# Editing an antibody against a PqqD family protein

Our target is a PqqD family protein from unclassified Theionarchaea: MIPERREDVICREEEFGAIIFDPEAGRMHKINKTGLFIWNLCDGKTDVDAIAETLAESEEESSAPVKDAVKAFLKDMNERKLIRWH

Our starting antibody Fv, numbered sequentially along each chain, is: VH: EVQLVESGGGLVKPGGSLRLSCAASGFTISSSVMHWVRQTPEKRLEWVATITANRGETYFPDSVKGRFTISRDNAKNSLYLQMNSLRAEDTAVYYCARTGYREEGDEFTDMDVWGQGTTVTVSS VL: DIVMTQTPLSLSVTPGQPASISCKSSQRDGKFVESLNINWYLQKPGQSPQLLIYYVSKRASGVPDRFSGSGSGTDFTLKISRVEAEDVGVYYCMQDLSTTITFGGGTKVEIK

A model of the two together, with the target as the first chain:
């Protein structure tokens, strides 16, 4: 499963992470720095396992809890209609 | 001045149908996220429909899904709510509302303009 | 479905005194994601609702600075620093999350 950000959403980086602006739905979403890191890896070319590996290395954390966190974030993004899957 | 004016409310028997209209002025309805919200006799507000901006995707709560349809006519700058299989619990004042866009700051002002409402009564 | 629980159901306030209204969502945002679409509306007697606060804490155009919003996670608050006669009506919180919009049950504010 490979996530890809919608091309028509806008991500504005902030001190706390980022704000994702969705003009089609008229909504904004606040994500923290870890969320922004995952969001930037949702490029339509990197699968969930590879995203989790990259985040685990960046966080110096064990990979199992990180993979669950990545899946939870991507589930949230999917429910908000901000990503699609390949 | 941005305005929304609802019409088409009335008395209808259970199982009946009714079509509400919302005329927009002061902005272009096709480029805005538009909503229908109803207020029950108990004064509770309940969202009943949304249509998204450019693609026009539609969303409904389970309570009306399959019975209500939202649409717009861009040439008339108007929003519609088609209500079918009406029930007593659909009795309410129905408002249309828009989500505004504040270009400065790239912010949305969700439901920043409401109409004055049109009353639907579903009774035998 | 998200439930927005508003407390109290009613407030009777002496003019010039503060008021506080709580709104709690039944659904927590994700660990890494927080919805900014938390709004407050005032419905004055005989009128349709009007937007007071959007994005948790931003005042809509023309709204006096005695109104403030705050909160995060599942807990949100509207405060009126000094209640005036024109502030009477029913206050509603709203959460616009994903494809679902939910209003709180309302808080009636009166002057005593």
């Amino acid at each position: 499963m490979i996530p890809e950000r919608r091309e028509d959403v806008i991500c504005r980086e902030e001190e706390f992470g980022a704000i994702i602006f969705d003009p089609e739905a008229g909504r904004m979403h606040k994500i923290n720095k870890t969320g922004l890191f995952i969001w930037n890896l949702c490029d339509g070319k990197t699968d969930v396992d590879a995203i989790a590996e990259t985040l685990a290395e960046s966080e110096e954390e064990s990979s199992a809890p990180v993979k669950d966190a990545v899946k939870a974030f991507l589930k949230d993004m999917n429910e908000r209609k901000l990503i699609r899957w390949h | 001045e941005v305005q929304l004016v609802e019409s088409g409310g009335g008395l209808v028997k259970p199982g009946g149908s009714l079509r509400l209209s919302c005329a927009a002025s002061g902005f272009t309805i096709s480029s805005s996220v538009m909503h229908w919200v109803r207020q029950t006799p108990e004064k509770r507000l309940e969202w009943v429909a949304t249509i998204t901006a450019n693609r026009g995707e539609t969303y409904f709560p389970d309570s009306v899904k399959g019975r209500f349809t939202i649409s717009r006519d861009n040439a008339k700058n108007s929003l519609y709510l088609q209500m079918n299989s009406l029930r007593a619990e659909d009795t309410a004042v129905y408002y249309c509302a828009r989500t505004g866009y504040r270009e400065e700051g790239d912010e949305f002002t969700d439901m920043d303009v409401w109409g004055q409402g049109t009353t639907v009564t579903v009774s035998s | 479905d998200i439930v927005m629980t508003q407390t109290p159901l009613s407030l009777s306030v002496t003019p010039g005194q503060p008021a506080s209204i709580s709104c709690k969502s039944s659904q927590r945002d994700g660990k890494f994601v927080e919805s900014l679409n938390i709004n407050w509306y005032l419905q004055k007697p005989g009128q349709s609702p009007q937007l007071l606060i959007y994005y948790v804490s931003k005042r809509a155009s023309g709204v006096p600075d005695r109104f403030s919003g705050s909160g995060s996670g599942t807990d949100f608050t509207l405060k009126i620093s000094r209640v005036e006669a024109e502030d009477v009506g029913v206050y509603y919180c709203m959460q616009d999350l994903s494809t679902t919009i939910t209003f709180g049950g309302g808080t009636k504010v009166e002057i005593k």

Every structure and change in binding we discuss is predicted, not measured.

## Heavy N54S, light Y55K and light S98A

The starting design is our reference. Its heavy N54 backbone hydrogen-bonds to target E24, light Y55 rests against target M28, and light S98 hydrogen-bonds to target R27 and E79.

The likely effect of these edits is that binding gets weaker. Heavy S54 adds a bond to target E24, but light A98 has no hydroxyl for the target's E79 backbone. Light K55 puts a charge beside the target's nonpolar M28. Either light edit could explain the loss.

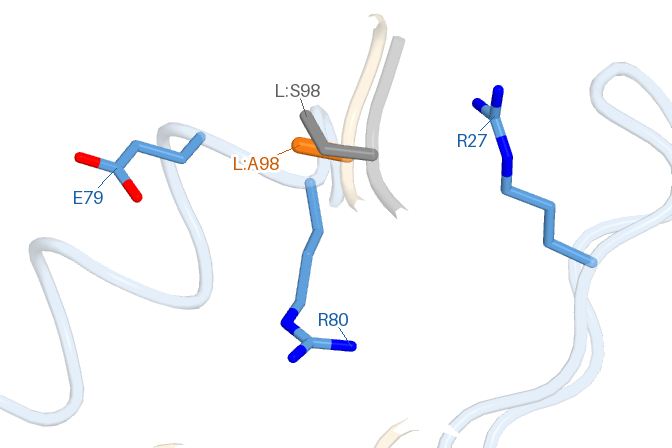
Light S98A near target R27, E79 and R80, with the old side chain gray, the new one orange and target residues blue. Dashes in these pictures mark polar contacts in a single prediction; the discussion ignores those that don't recur across predictions.

## Light F32G, E34K and S98Q

Light F32 nestles among target N32, T34, A69 and F73. Light E34 pairs backbones with target K30, and light S98 bonds to target R27 and E79.

With these edits installed, we predict a far inferior binder. The mutant cannot be placed reliably on the target, so we have no contacts to read. Removing the ring and putting a lysine beside target K30 are both plausible causes.

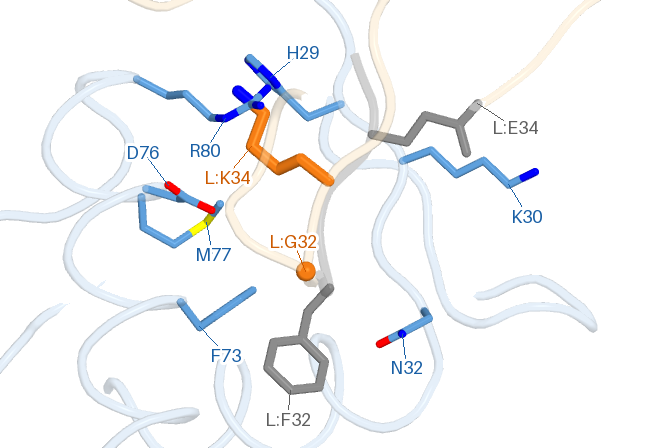
Light F32G and E34K, laid onto the reference's pose near target K30, N32 and F73.

## Heavy T52S and light F32G

Heavy T52 touches and hydrogen-bonds to target E24, while light F32 covers the patch around target F73.

Once these edits are introduced, the antibody becomes a weaker binder in the prediction. Heavy S52 preserves the threonine's contacts. Light G32 keeps the backbone bond to target N32 but loses the ring's packing, and neighboring light V33 leaves target I31 and R80. The missing ring is probably the larger cost.

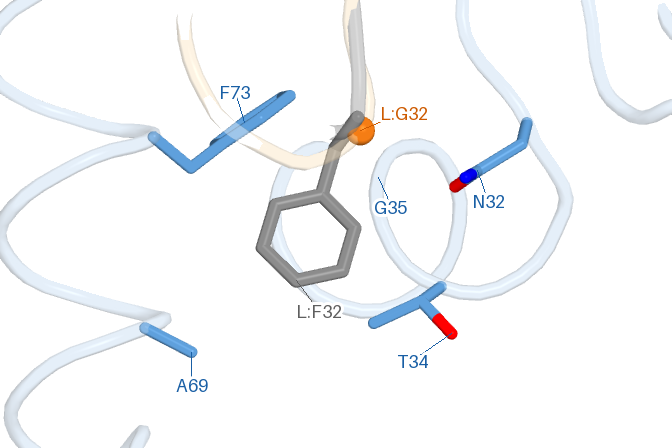
Light F32G near target N32, T34, A69 and F73.

## Light F32G, E34Q and T99S

Light F32 lies against target F73 and its neighbors, light E34 against target K30, and light T99 against target K81.

For this mutant, we'd expect binding to be weaker than the reference's. The backbone bonds to target N32 and K30 survive, but packing fades at all three positions. Backbone pairing alone seems not to be enough.

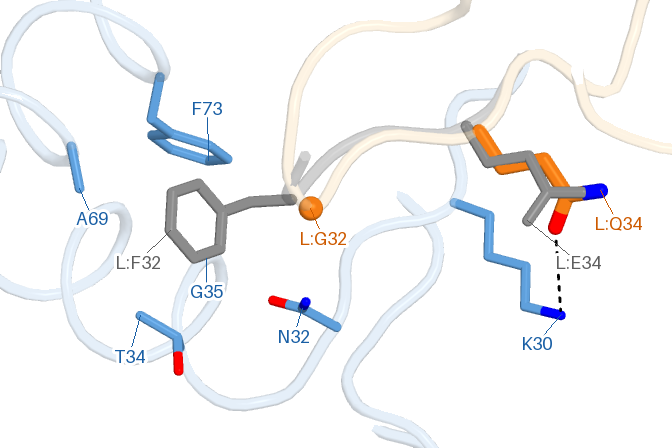
Light F32G and E34Q near target K30, N32 and F73.

## Heavy T52E, heavy Y101T and light T99I

Heavy T52 bonds to target E24, heavy Y101 has no lasting contact, and light T99 touches target K81.

Carrying these edits, the binder is predicted to attach about as firmly, and we keep the reference. Light I99 still touches target K81. Heavy E52 trades its hydrogen bond for a like-charge encounter with target E24, but reaches target A25, while heavy R55 gains a salt bridge to that same E24. Gains and losses may cancel.

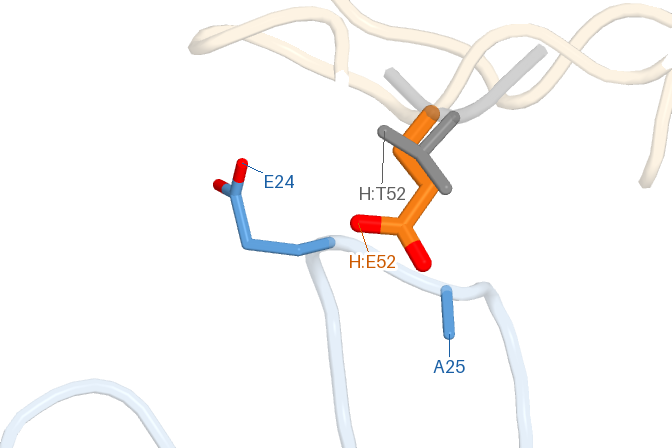
Heavy T52E near target E24 and A25.

## Heavy N54Y, light F32K and light S98E

Heavy N54 bonds to target E24, light F32 spans target N32, T34, A69 and F73, and light S98 bonds to target R27 and E79.

If these edits are engineered in, we expect the target to find the binder a looser partner. Heavy Y54 only grazes target E24. Light K32 loses the backbone bond and part of the packing, light E98 approaches the acidic target D76 and E79, and light D29 loses its salt bridge to target R80. Any of these could contribute.

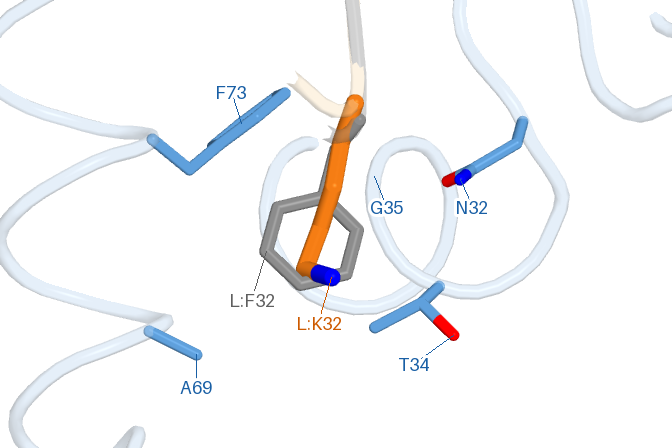
Light F32K near target N32, T34 and F73.

## Heavy N54H and light F32M

Heavy N54 holds target E24 through its backbone, and light F32 supplies hydrophobic bulk beside target F73.

The likely effect of this pair is that binding gets stronger, and the mutant becomes our reference. Both positions keep their backbone bonds, and light M32 extends the packing to target G35 and I38. A large nonpolar side chain seems to suit this patch, though the gain could also come from heavy H54.

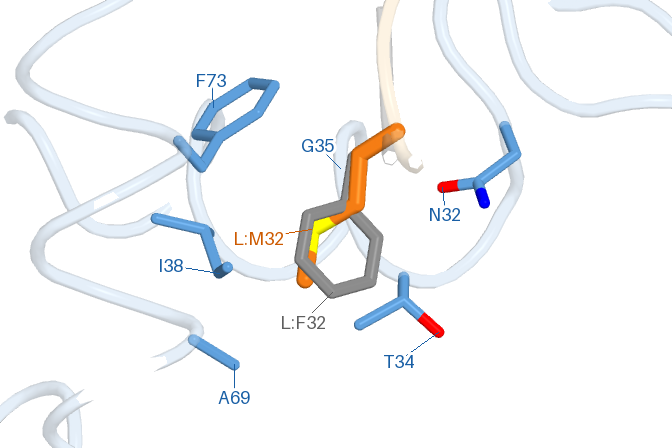
Light F32M near target N32, G35, I38 and F73.

## Heavy G56Y, heavy F108N and light T99S

Heavy G56 skims target E24, heavy F108 lies against target F21, P23 and G26, and light T99 meets target K81.

With these edits installed, we predict an inferior binder. Heavy Y56 adds no real contact, heavy N108 loses target P23, and light S99 loses target K81. Reduced packing is a reasonable explanation, even though heavy Y101 now reaches target F21.

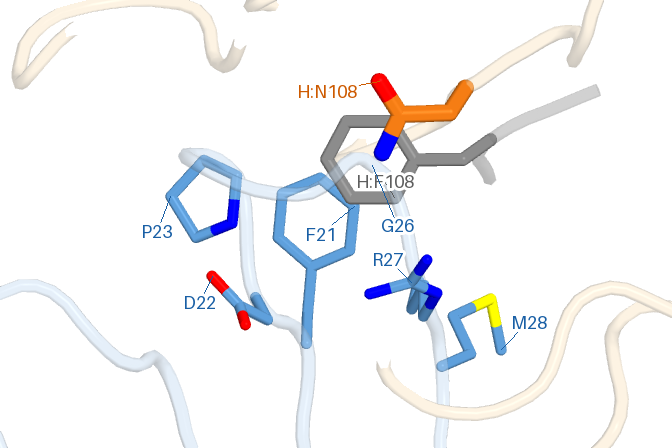
Heavy F108N near target F21, P23 and G26.

## Light M32F, L36Y and L97D

Light M32 occupies the patch around target F73, light L36 touches target M28 and K30, and light L97 leans on target R80.

Once these edits are introduced, the modelled binder becomes tighter, so we carry all three into a new reference. Light F32 matches the methionine's contacts, including target G35 and I38. Light Y36 reaches on to target I19, and light D97 forms a salt bridge and a backbone hydrogen bond with target R80. The broader ring or the charge pairing may be responsible.

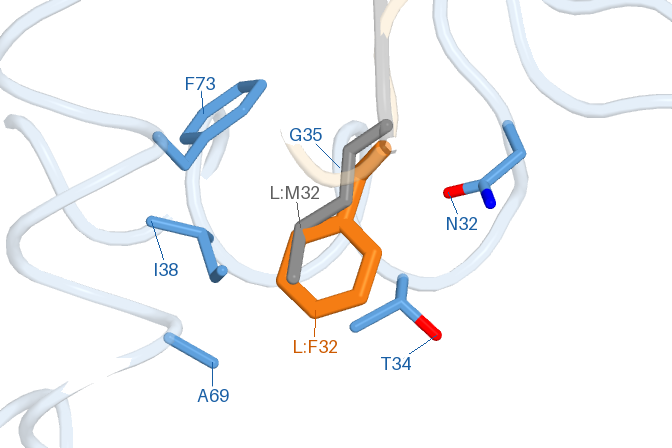
Light M32F near target N32, G35, I38 and F73.

## Heavy T99E, light N37Y and light Y55L

Heavy T99 sits against target G26. Light N37 bonds to the backbone of target M28, a residue that light Y55 also touches.

For this mutant, we'd expect binding to be far weaker than the reference's. The edited positions keep their contacts, but light Y36 loses target I19 and M28, and light D96 loses a backbone bond to target R27. Perhaps the bulky light Y37 displaces its neighbors.

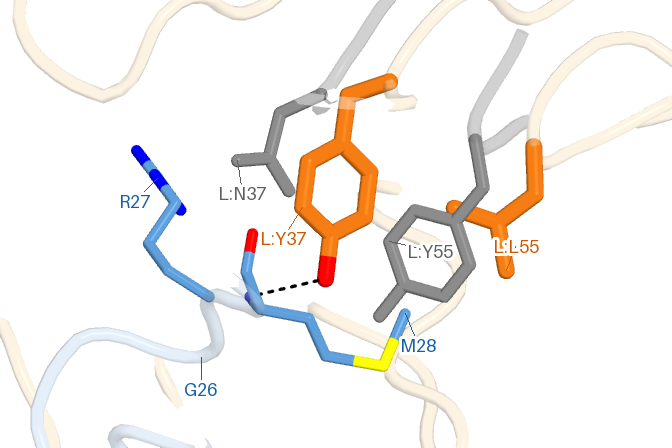
Light N37Y and Y55L near target G26, R27 and M28.

## Heavy V33L, heavy D106Y and light S98N

Heavy V33 touches target A25, heavy D106 brushes target F21 and M28, and the light S98 backbone bonds to target R27.

Carrying these edits, the binder is predicted to attach much less firmly. No dependable arrangement of the complex emerges, so contacts cannot tell us why. All three side chains grow, which makes crowding one possibility.

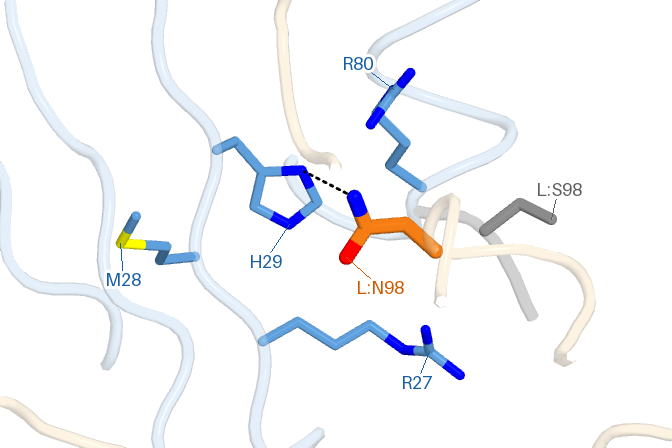
Light S98N near target R27, M28, H29 and R80.

## Heavy F108H, light K31P and light D97L

Heavy F108 now touches target P23, G26 and M28. Light K31 meets target A72, and light D97 pairs with target R80.

If these edits are engineered in, we expect the target to find the binder a far tighter partner, and this becomes our reference. Heavy H108 lies against target G26 and R27, while light P31 covers target A69, A72 and F73. Light L97 gives up the salt bridge to target R80, but light D29 takes it up, and the light G30 backbone bonds to target D76. Proline may settle this loop against the target helix, although light V33 and E34 lose contacts and no edit is tested alone.

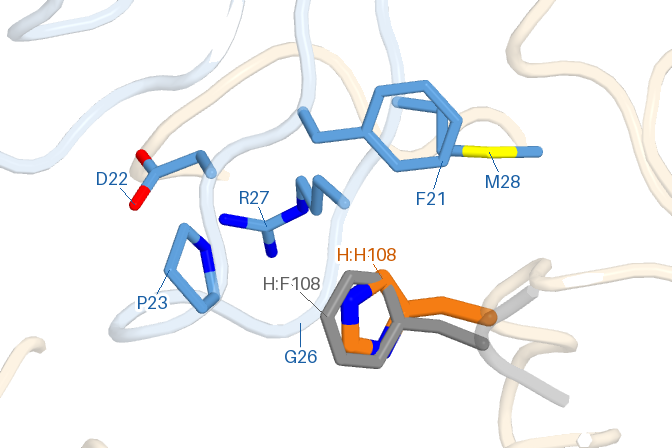
Heavy F108H near target P23, G26, R27 and M28.

## Heavy R55N and light I101Y

Heavy R55 holds target E24 and forms a salt bridge with target D8, close to the like-charged target R6. Light I101 just grazes target R27.

The likely effect of these edits is that binding gets weaker. Heavy N55 keeps target E24 but loses the salt bridge, its neighbors lose some of their hold on that glutamate, and light Y101 finds no stable partner. The attraction to target D8 seems worth more than relief from target R6.

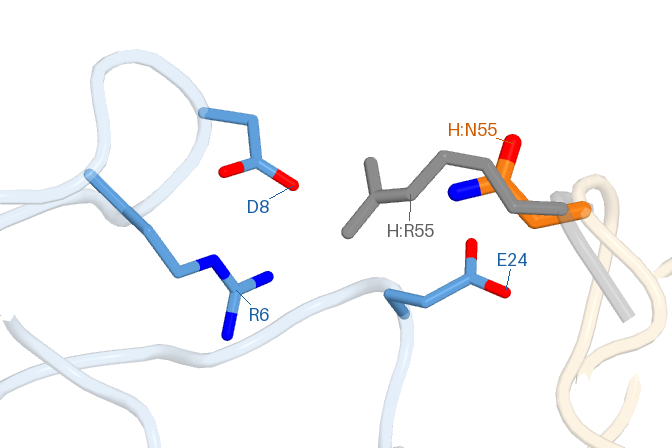
Heavy R55N near target R6, D8 and E24.

## Heavy V33N and A53N

Heavy V33 rests on target A25, and heavy A53 pairs backbones with target E24.

With these edits installed, we predict a far inferior binder. Heavy N33 bonds to the backbone of target E24 and A25, but heavy N53 and H54 both lose their bonds to target E24. We can infer that this turn favors a close fit with compact side chains over extra polar groups.

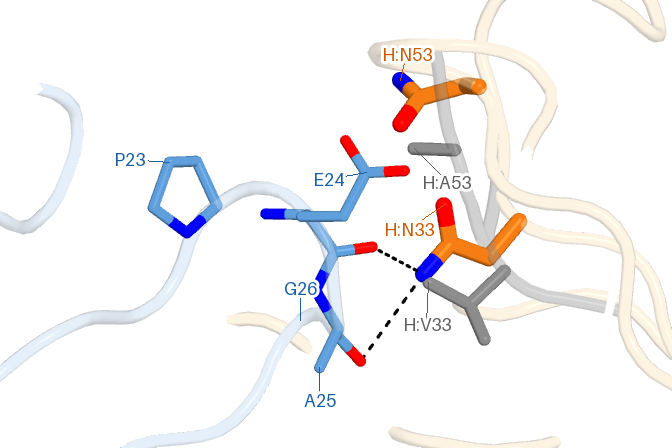
Heavy V33N and A53N near target P23, E24 and A25.

## Heavy E107W, light Y55W and light I101Y

Heavy E107 and light Y55 both touch target M28, and the tyrosine also bonds to its backbone. Light I101 skims target R27.

Once these edits are introduced, the modelled binder becomes far weaker. Both tryptophans touch target M28, and light Y101 bonds to target R27. However, the tyrosine's bond to target M28 disappears, light Y36 loses target I19, and light P31 loses target A69. The added bulk may disturb the existing fit.

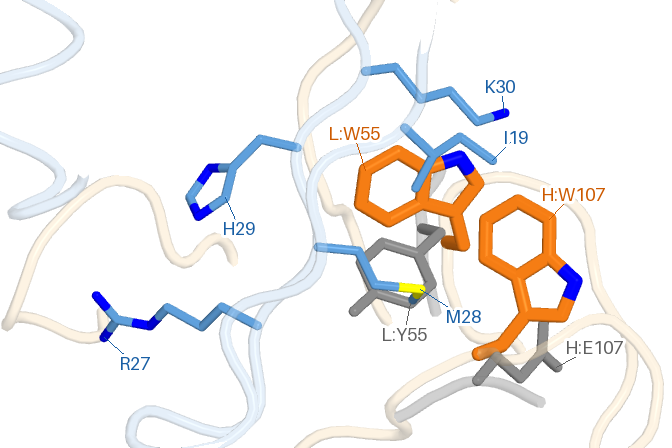
Heavy E107W and light Y55W near target I19, M28 and K30.

## Light Y36R and N37S

Light Y36 stretches across target I19, M28, H29 and K30, whereas light N37 only brushes target M28, H29 and R80.

For this mutant, we'd expect binding to be weaker than the reference's. Neither new residue stays in contact with the target. Losing the aromatic surface is the likeliest cause, and arginine may also be unwelcome beside target K30.

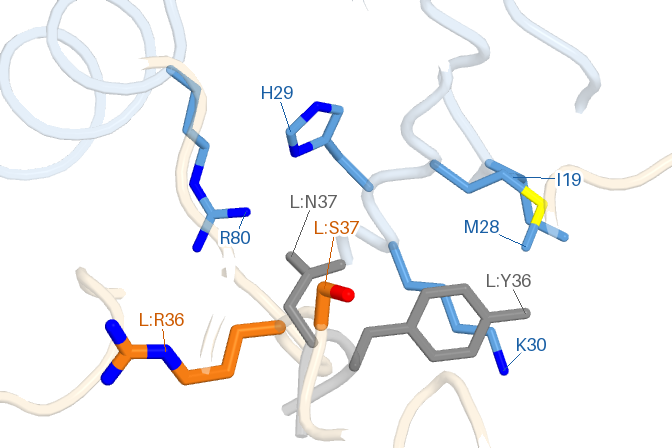
Light Y36R and N37S near target I19, M28, H29 and K30.

## Heavy N54H and F108H with light K31P and L36Y

These four edits distinguish our best design from the start, since light positions 32 and 97 return to their original residues. It is predicted to bind far better than the start, with a confidently modelled interface.

Its sequence is: VH: EVQLVESGGGLVKPGGSLRLSCAASGFTISSSVMHWVRQTPEKRLEWVATITAHRGETYFPDSVKGRFTISRDNAKNSLYLQMNSLRAEDTAVYYCARTGYREEGDEHTDMDVWGQGTTVTVSS VL: DIVMTQTPLSLSVTPGQPASISCKSSQRDGPFVESYNINWYLQKPGQSPQLLIYYVSKRASGVPDRFSGSGSGTDFTLKISRVEAEDVGVYYCMQDLSTTITFGGGTKVEIK

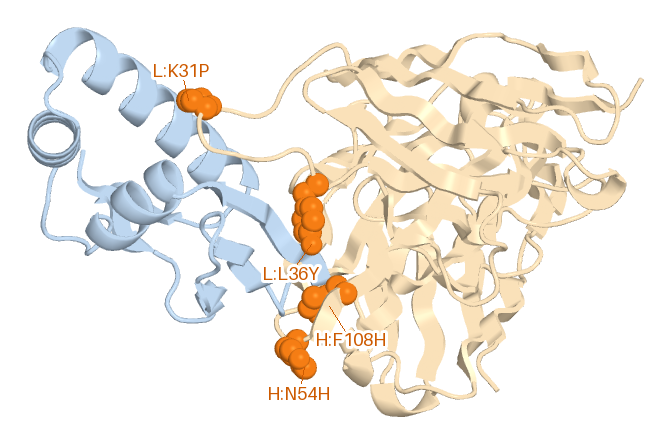
The whole final complex, with the target pale blue, the binder pale orange and the side chains that differ from the start as orange spheres.

So what does this target want? On the light chain, the predictions favor a large hydrophobic residue at 32, phenylalanine or methionine, with proline at 31 against target A69, A72 and F73. They favor tyrosines at light 36 and 55 around target M28, backbone pairing from light 32 and 34, and aspartates at light 29 and 96 facing target R80 and R27.

On the heavy chain, they favor compact residues at 33 and 53 beside target A25 and E24, arginine at 55 for target D8, and histidines at 54 and 108. Because the edits come in groups, each individual preference is an inference.

The predictions argue against glycine or lysine at light 32, arginine at light 36, replacing the serine at light 98, shrinking the threonine at light 99, and crowding larger rings around target M28.